Side-chain substitutions in a minibinder against a putative Pru ar allergen

The target is the putative major allergen Pru ar from Euphorbiaceae.

Target sequence: MGVLTFEKEIKTAVPQATMFKVFVLESHTLIPKILPNISIEILEGNGGPGSIKKTSFTEGGDTKYIKTKVEALDKDNFTYSYTIIGGEPWSDNIEKVCYEIKILASPDGGSICKSSSKYYPKEGCQLDEEKIKTGAEKAFGMFKAIETHLLTNPDACN

Starting minibinder: QTLRMTEKEEKKFMRKYNKEFLNIALRLLKKVEEGEDVQEEAIKRMIKMFNDPDFKKYFEDEDDDVDEELYRKAKRAIRRAARALKRRRRRRRQ

Predicted structure:
């Protein structure tokens, strides 16, 4: 069982710069204002490469978290990459997950958000593709909730 | 190996979020029609979304005519809101 790559692409009317600001540059402060059940803590660093972040999610009274290391951040090209290094929910079979995010401008003034993730299994373990898809669906739902807020409140980040 | 959600899988999981978006958009657009202040940029972004044929596909469901009707209702409301904003601009110039 080798590395599994999961890819997702989303077209939106939210501009490129706004998406990058909310999801990357100021995620620590802006995402919790939009989705109060989520908190983001910068445990080490300033949010750039080498930083460690902890994202906590509360559902039905239960709080789960993930811990991430920022690998790269490029404001000029709107790219961001990070590695999930700990937390919920797949840790038994998964060694690490690496994410690469790129936000492209659309000709119509919106953006195209591309996500590529690589799941690395622990030695001797097999990845559960259905659990990976279910997690991706939850992340996509969270993305859509934030998108809806930004579409209906265009000055929320200014 | 590369894994992607199929278009059918994505559409199925996104139905509730897309319905929520349409209902919020309808409430916002009704406020515009009633003369309340609403950001023009929000209306512009919604018009772009509704003019995108890829967005329409989320509501072309063989099994749920209610979603398609909600989409059409929201699209008509966006047109009305756009006209209302144009009328406000003309009044300000006069």
């Amino acid at each position: 069982m080798g590395v599994l790559t999961f890819e997702k692409e989303i077209k939106t009317a939210v501009p490129q710069a706004t998406m990058f600001k909310v999801f990357v540059l100021e995620s620590h402060t802006l995402i919790p204002k939009i989705l109060p059940n989520i908190s983001i803590e910068i445990l080490e660093g300033n949010g750039g490469p080498g930083s460690i972040k902890k994202t906590s999610f509360t559902e039905g009274g239960d709080t789960k978290y993930i811990k991430t290391k920022v690998e790269a951040l490029d404001k000029d090209n709107f790219t961001y990459s990070y590695t999930i290094i700990g937390g919920e929910p797949w840790s038994d079979n998964i060694e690490k997950v690496c994410y690469e995010i790129k936000i492209l401008a659309s000709p119509d003034g919106g953006s195209i958000c591309k996500s590529s993730s690589k799941y690395y299994p622990k030695e001797g373990c097999q990845l559960d593709e259905e659990k990976i898809k279910t997690g991706a669906e939850k992340a996509f739902g969270m993305f859509k909730a934030i998108e809806t807020h930004l579409l209906t409140n265009p000055d929320a980040c200014n | 190996q590369t894994l992607r959600m199929t278009e059918k899988e994505e559409k199925k999981f996104m139905r509730k979020y897309n319905k929520e978006f349409l209902n919020i958009a309808l409430r916002l657009l009704k406020k515009v029609e009633e003369g309340e202040d609403v950001q023009e940029e929000a209306i512009k972004r919604m018009i772009k979304m509704f003019n995108d044929p890829d967005f329409k596909k989320y509501f072309e469901d063989e099994d749920d005519d209610v979603d398609e009707e909600l989409y059409r209702k929201a699209k008509r409301a966006i047109r009305r809101a756009a006209r209302a904003l144009k009328r406000r601009r003309r009044r300000r110039r006069q």

Nothing here comes from a binding experiment; the structures and the outcomes are all computed predictions.

The first trial puts tyrosine in place of Glu41, in the binder's second helix, and the predicted interaction suffers badly. Glu41 rests against target Pro154, whereas the variant cannot be placed on the target with confidence. An aromatic ring may be too bulky here, though that contact hardly explains so large a loss. The starting design remains the parent, on which further substitutions are made.

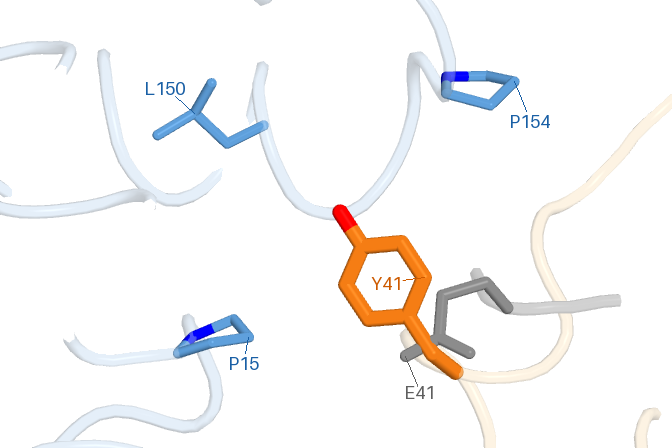
Tyrosine (orange) in place of binder Glu41 (gray), with target Pro15, Leu150 and Pro154 in blue. In every panel, a dashed line is a polar contact in that particular model; the description keeps to bonds found in a majority of the models.

Incorporating glutamate in place of Leu28, in the first helix, is predicted to leave affinity about the same. The leucine lies against target Thr152; the glutamate only grazes it, and binder Gln39 loses its hydrogen bond to target Asp155. Neither contact seems to contribute much, and the parent keeps its leucine.

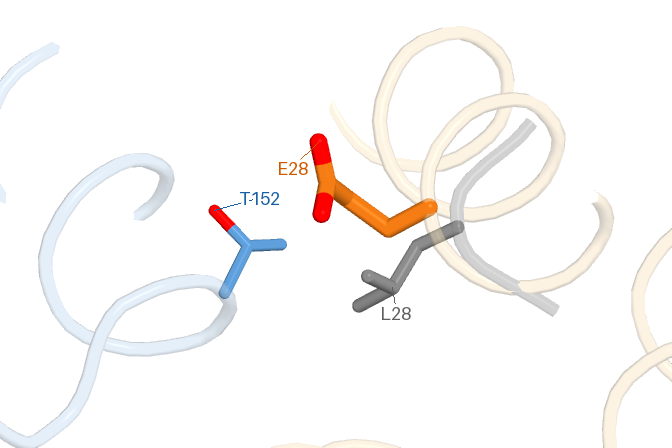
Glutamate in place of binder Leu28, beside target Thr152.

Once the binder has aspartate in place of both Glu9 and Met14, and tyrosine in place of Met49, affinity is expected to be far lower. In the parent, Glu9 forms a salt bridge with target Lys133, Met14 lies on target Phe140 and Lys144, and Met49 covers target Thr12, Ala13 and Leu151. No reliable complex emerges for the variant. A shortened acid, a charge against a phenyl ring and a rigid ring replacing a flexible chain could each hurt, and this trial cannot separate them.

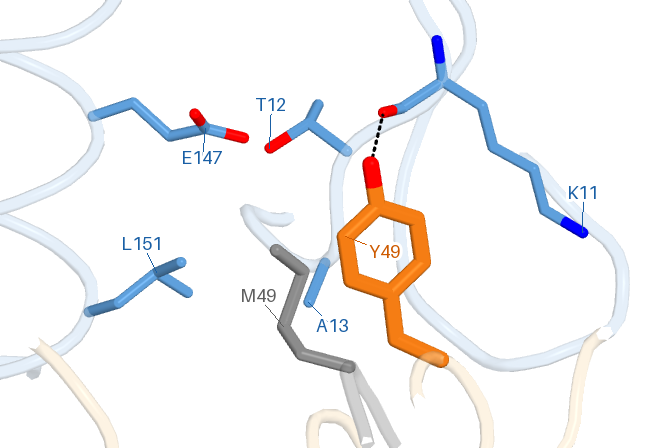
Tyrosine in place of binder Met49, with target Thr12, Ala13 and Leu151.

When the parent receives methionine in place of Leu3, tryptophan in place of Tyr17 and glutamate in place of Gln39, modelled binding is greatly weakened. Leu3, in the binder's N-terminal loop, sits among target Leu4, Phe6, Glu129 and Lys133. Tyr17 lies over target Gly141 and Lys144, while Gln39 touches target Pro154 and hydrogen-bonds to Asp155. Glutamate might repel that aspartate, or either hydrophobic replacement might fit poorly, but with no dependable model of the complex the cause stays open.

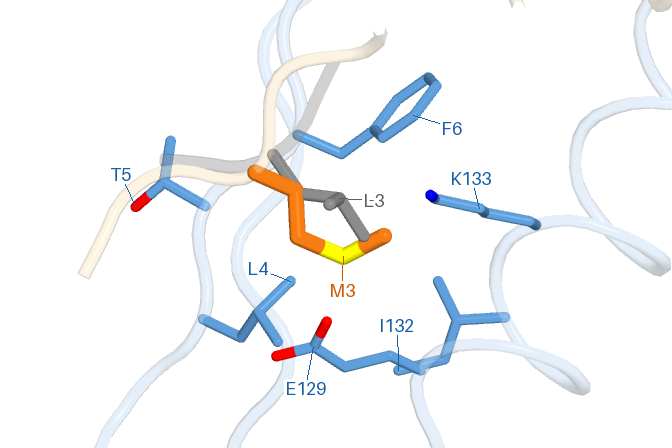
Methionine in place of binder Leu3, with target Leu4, Phe6, Glu129 and Lys133.

Isoleucine in place of Phe13, in the first helix, is evaluated next, and the prediction is neutral. The phenylalanine leans on target Glu137; isoleucine keeps that contact and also reaches Phe140. Binder Met5 picks up target Phe140 too, and binder Ile24 meets target Thr152. The ring appears dispensable, yet the added contacts bring no clear benefit, so the substitution is not kept.

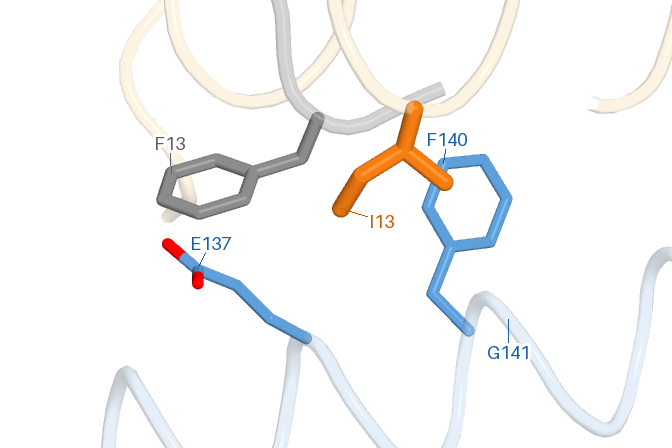
Isoleucine in place of binder Phe13, with target Glu137, Phe140 and Gly141.

When you put asparagine in place of Leu3, predicted affinity falls sharply. The leucine nestles against target Leu4 and Phe6 while its backbone hydrogen-bonds to Thr5 and Glu7, along a target strand. With asparagine, the binder has no well-defined position. The two side chains are similar in size, so polarity is the likely problem: an amide would give up water for a largely greasy site.

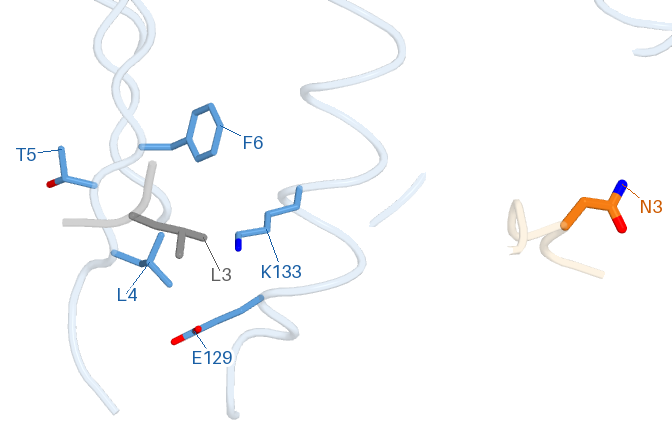
Asparagine in place of binder Leu3, overlaid on the parent's pose, with target Leu4, Thr5 and Phe6.

With glutamine in place of Arg45, in the second helix, the predicted interaction is essentially unaffected. The arginine stretches across target Ala13, Pro15, Leu151 and Pro154 and hydrogen-bonds to the backbone of Leu150. Glutamine keeps only Leu151 and bonds to that residue's backbone instead. Elsewhere, binder Ile24 gains target Thr152 and binder Phe21 loses target Thr148. A positive charge seems unnecessary here, but the parent stays as it is.

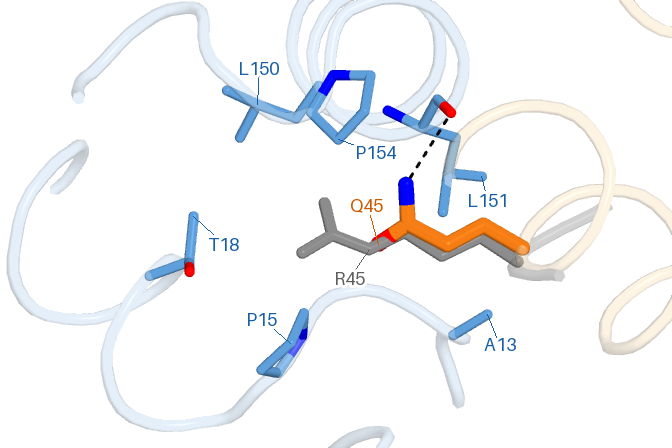
Glutamine in place of binder Arg45, with target Ala13, Pro15, Leu150 and Leu151.

Incorporating glutamate in place of Arg45 is predicted to reduce affinity severely, and no convincing bound arrangement remains. The comparison with glutamine is useful because the shapes nearly match. Arginine and glutamine can both donate a hydrogen bond to a backbone carbonyl. Glutamate cannot, and it probably sets a negative charge against those carbonyls and their nonpolar surroundings.

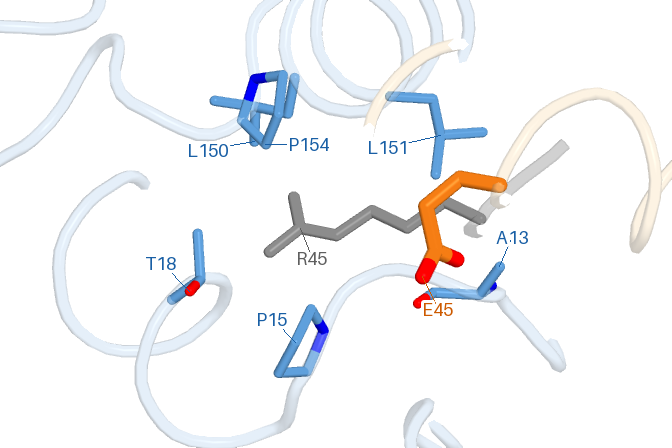
Glutamate in place of binder Arg45, with target Pro15, Leu150, Leu151 and Pro154.

Once the first helix has methionine in place of Glu20, alanine in place of Ile24 and glutamate in place of Arg27, affinity is expected to be higher. Glu20 has no stable partner, whereas methionine reaches target Ala145. Ile24 rests on target Thr148, but alanine only brushes Thr148 and Thr152, and binder Phe21 loses Thr148. Position 27 makes no lasting contact either way. The new nonpolar contact is a plausible source of the gain, though no substitution can be credited alone. All three go into the new parent.

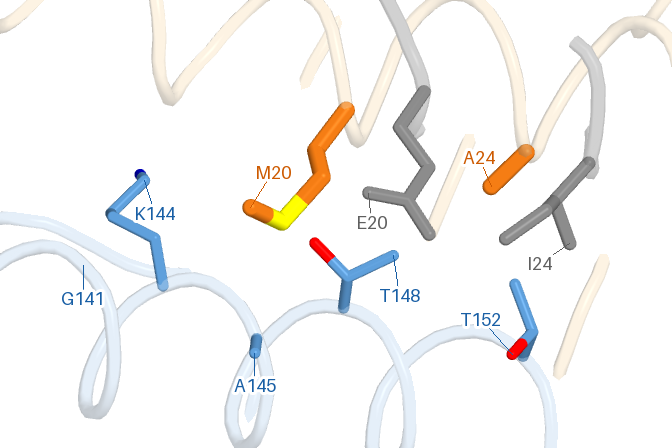
Methionine in place of binder Glu20 and alanine in place of Ile24, with target Ala145, Thr148 and Thr152.

When methionine is introduced in place of Phe13, modelled binding improves. In this parent both side chains touch target Glu137 and Phe140, so the difference shows up among the neighbours. Binder Lys16 gains a salt bridge to target Glu137, and binder Tyr17 extends onto Glu137 and Phe140, while binder Met5 lets go of Glu137. A flexible, unbranched chain may let the helix settle better than a ring does. This variant becomes the parent.

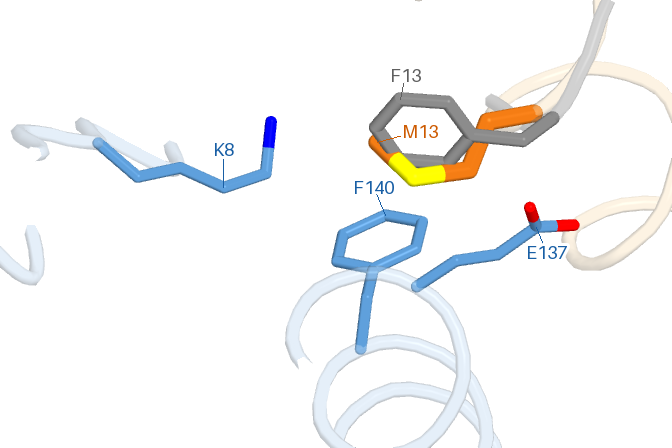
Methionine in place of binder Phe13, with target Lys8, Glu137 and Phe140.

Phenylalanine in place of Met5, in the N-terminal loop, is evaluated, and the computed effect is neutral. The ring keeps methionine's contacts with target Phe6 and Lys133 and adds Lys8 and Ala136. Binder Thr2 and Arg4 now touch target Glu7, and binder Leu3 forms a backbone hydrogen bond with it but loses target Ile132. The loop seems to shift without net benefit, so Met5 stays.

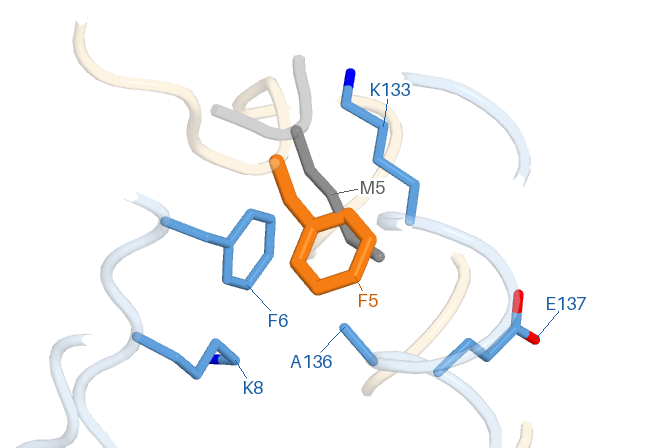
Phenylalanine in place of binder Met5, with target Phe6, Lys8, Lys133 and Ala136.

When you put glutamate in place of Leu3, methionine in place of Gln39 and leucine in place of Arg45, predicted affinity drops steeply. The variant finds no reliable seat on the target. Its new side chains cannot make the hydrogen bonds from Gln39 to target Asp155 or from Arg45 to the backbone of target Leu150. A charge at position 3, beside target Phe6 and Ile132, is also suspect given the asparagine result, although it is not tested alone.

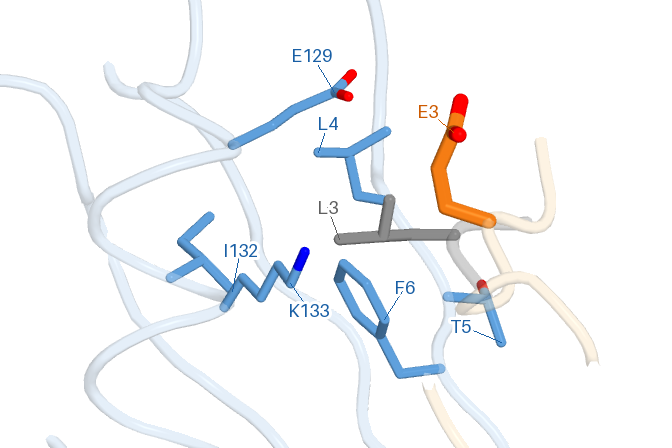
Glutamate in place of binder Leu3, with target Leu4, Phe6, Glu129 and Ile132.

With isoleucine in place of Leu3, the modelled interaction is about the same. Isoleucine loses target Lys133 but retains Leu4, Phe6, Glu129 and Ile132, along with the backbone hydrogen bond to Thr5. The site apparently accepts different branching in an aliphatic side chain of the same size. The parent keeps leucine.

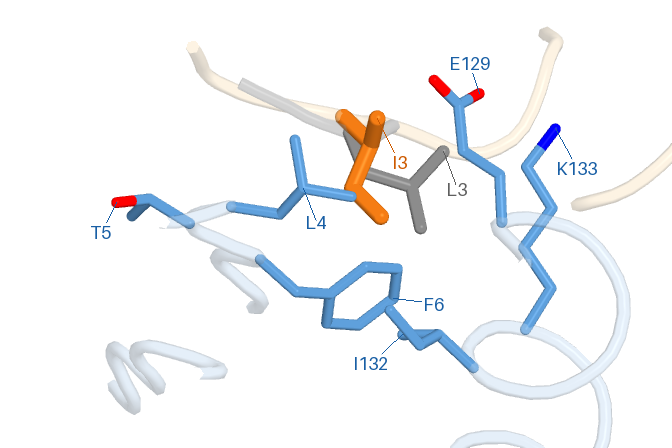
Isoleucine in place of binder Leu3, with target Leu4, Phe6, Ile132 and Lys133.

Incorporating isoleucine in place of both Leu3 and Met49, with glutamine in place of Glu68, is not expected to alter affinity appreciably. Binder Ile3 touches target Phe6 and Glu129 and pairs its backbone with Thr5 and Glu7. Ile49 gives up methionine's hold on target Thr12 and Ala13 and scarcely reaches Leu151, while position 68, in the fourth helix, stays out of the interface. Binder Arg45 also loses target Leu150 and Leu151. New contacts from binder Thr2 and Arg4 to target Glu7, and from binder Phe21 to target Lys144, may compensate. None of the three is kept.

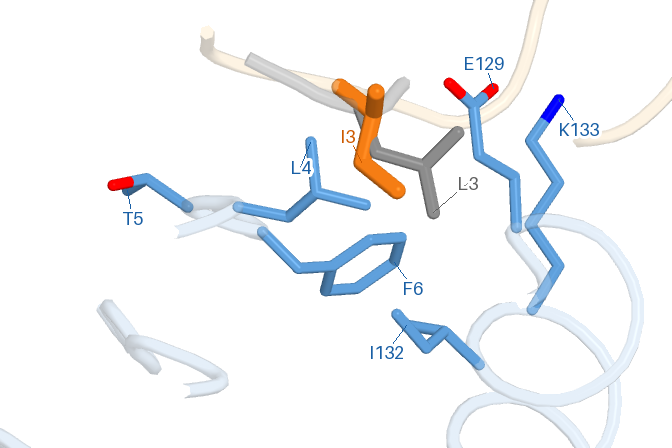
Isoleucine in place of binder Leu3, with target Thr5, Phe6 and Glu129.

Once the binder has valine in place of Thr2, asparagine in place of Tyr17 and glutamate in place of Ala42, predicted affinity is far lower. Thr2 only skims target Thr5, but Tyr17 spans target Glu137, Phe140, Gly141 and Lys144, and Ala42 fits against target Thr152 and Pro154. The variant's placement is too uncertain to interpret. Asparagine probably cannot cover the surface that a ring covers over a glycine, and glutamate may crowd the alanine's site; either could account for the loss.

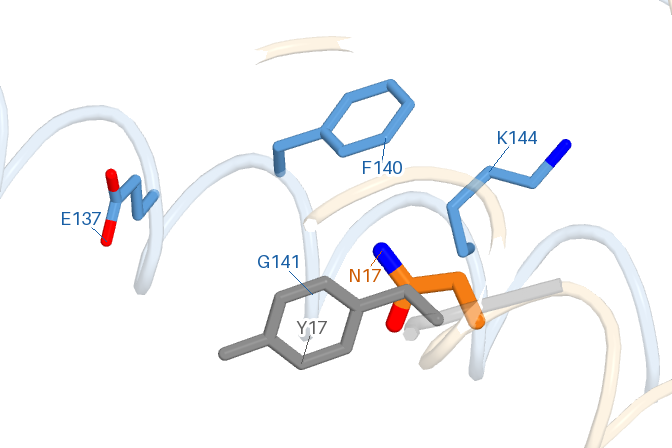
Asparagine in place of binder Tyr17, with target Glu137, Phe140, Gly141 and Lys144.

When the parent receives tyrosine in place of Arg4, leucine in place of Met14 and arginine in place of Lys16, computed binding is much weakened. In the parent, Arg4 lightly touches target Lys133, Met14 sits on target Phe140, and Lys16 pairs with target Glu137. The variant yields no trustworthy complex, which these contacts do not readily explain, since two of the substitutions are conservative. Both variants altering Met14 fare badly, but neither isolates it.

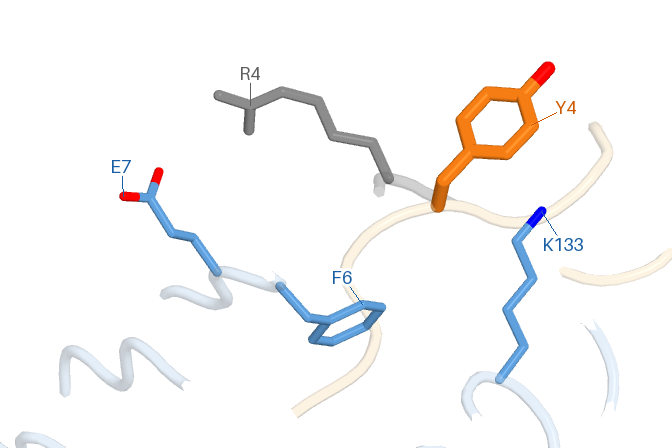
Tyrosine in place of binder Arg4, overlaid on the parent's pose, with target Phe6, Glu7 and Lys133.

Leucine in place of Phe21, in the first helix, is evaluated, and the prediction is favorable. The phenylalanine contacts target Leu151, whereas leucine lies on Thr148. Binder Met46 moves from target Thr152 onto Leu151, binder Leu28 meets Thr152, and binder Arg45 reaches target Ala13. The smaller side chain plausibly lets both helices fit around the target's C-terminal helix. Leu21 is carried into the parent.

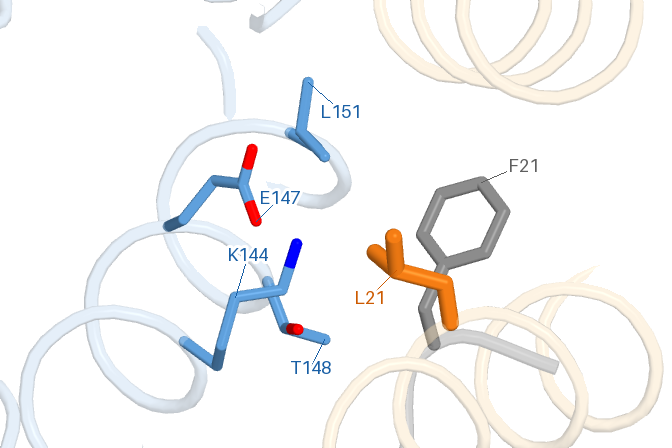
Leucine in place of binder Phe21, with target Lys144, Thr148 and Leu151.

When you put isoleucine in place of Leu3 in this parent, predicted affinity holds. The side chain trades target Lys133 for Leu4 and keeps Phe6, Glu129, Ile132 and the backbone bond to Thr5. Binder Arg4 exchanges a backbone hydrogen bond to target Lys133 for a salt bridge with target Glu7. The exchanges appear to balance, and leucine stays.

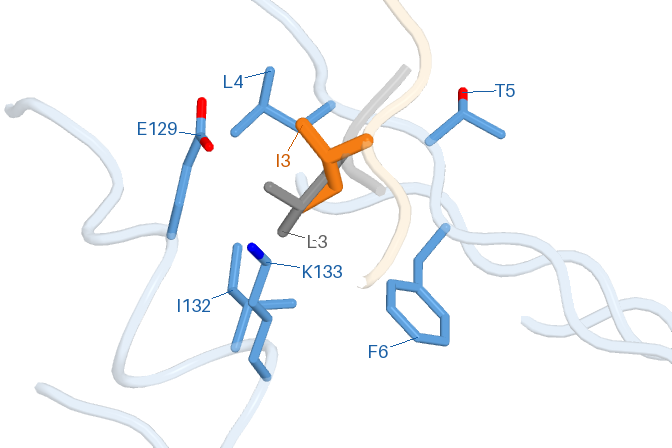
Isoleucine in place of binder Leu3, with target Leu4, Phe6, Glu129 and Lys133.

The best design overall has methionine in place of Phe13 and Glu20, leucine in place of Phe21, alanine in place of Ile24 and glutamate in place of Arg27. It is predicted to bind far better than the starting design, with a confidently modelled interface.

Final sequence: QTLRMTEKEEKKMMRKYNKMLLNAALELLKKVEEGEDVQEEAIKRMIKMFNDPDFKKYFEDEDDDVDEELYRKAKRAIRRAARALKRRRRRRRQ

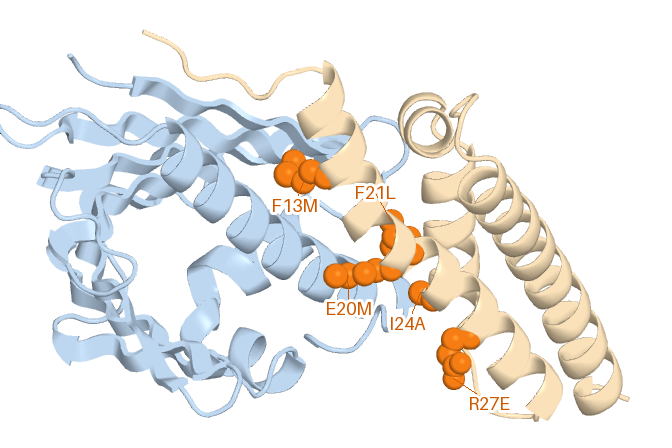
The final complex, with the target pale blue, the binder pale orange and the side chains that differ from the start as orange spheres.

For this target, the predictions favor a binder that engages three neighbouring patches. The N-terminal loop pairs its backbone with target Thr5 and needs a hydrophobic anchor at position 3, where leucine or isoleucine fits against target Phe6 and Ile132. The first helix follows the target's C-terminal helix and does best with methionine at 13, leucine at 21, and the combination of Met20, Ala24 and Glu27. It retains Met14 and Tyr17 by target Phe140, though neither is tested alone, and its Glu9, Glu10 and Lys16 form salt bridges with target Lys133, Lys8 and Glu137, respectively. The second helix covers target Ala13, Leu151 and Pro154 using Ala42, Met46, Met49 and a hydrogen-bond donor, arginine or glutamine, at 45.

The clearest things to avoid are asparagine at binder position 3, glutamate at 45 and tyrosine at 41, each enough alone to cause a large predicted loss. Extra contacts do not guarantee a gain, and the single substitutions that improve predicted binding both replace a phenylalanine on the first helix with a slimmer nonpolar side chain.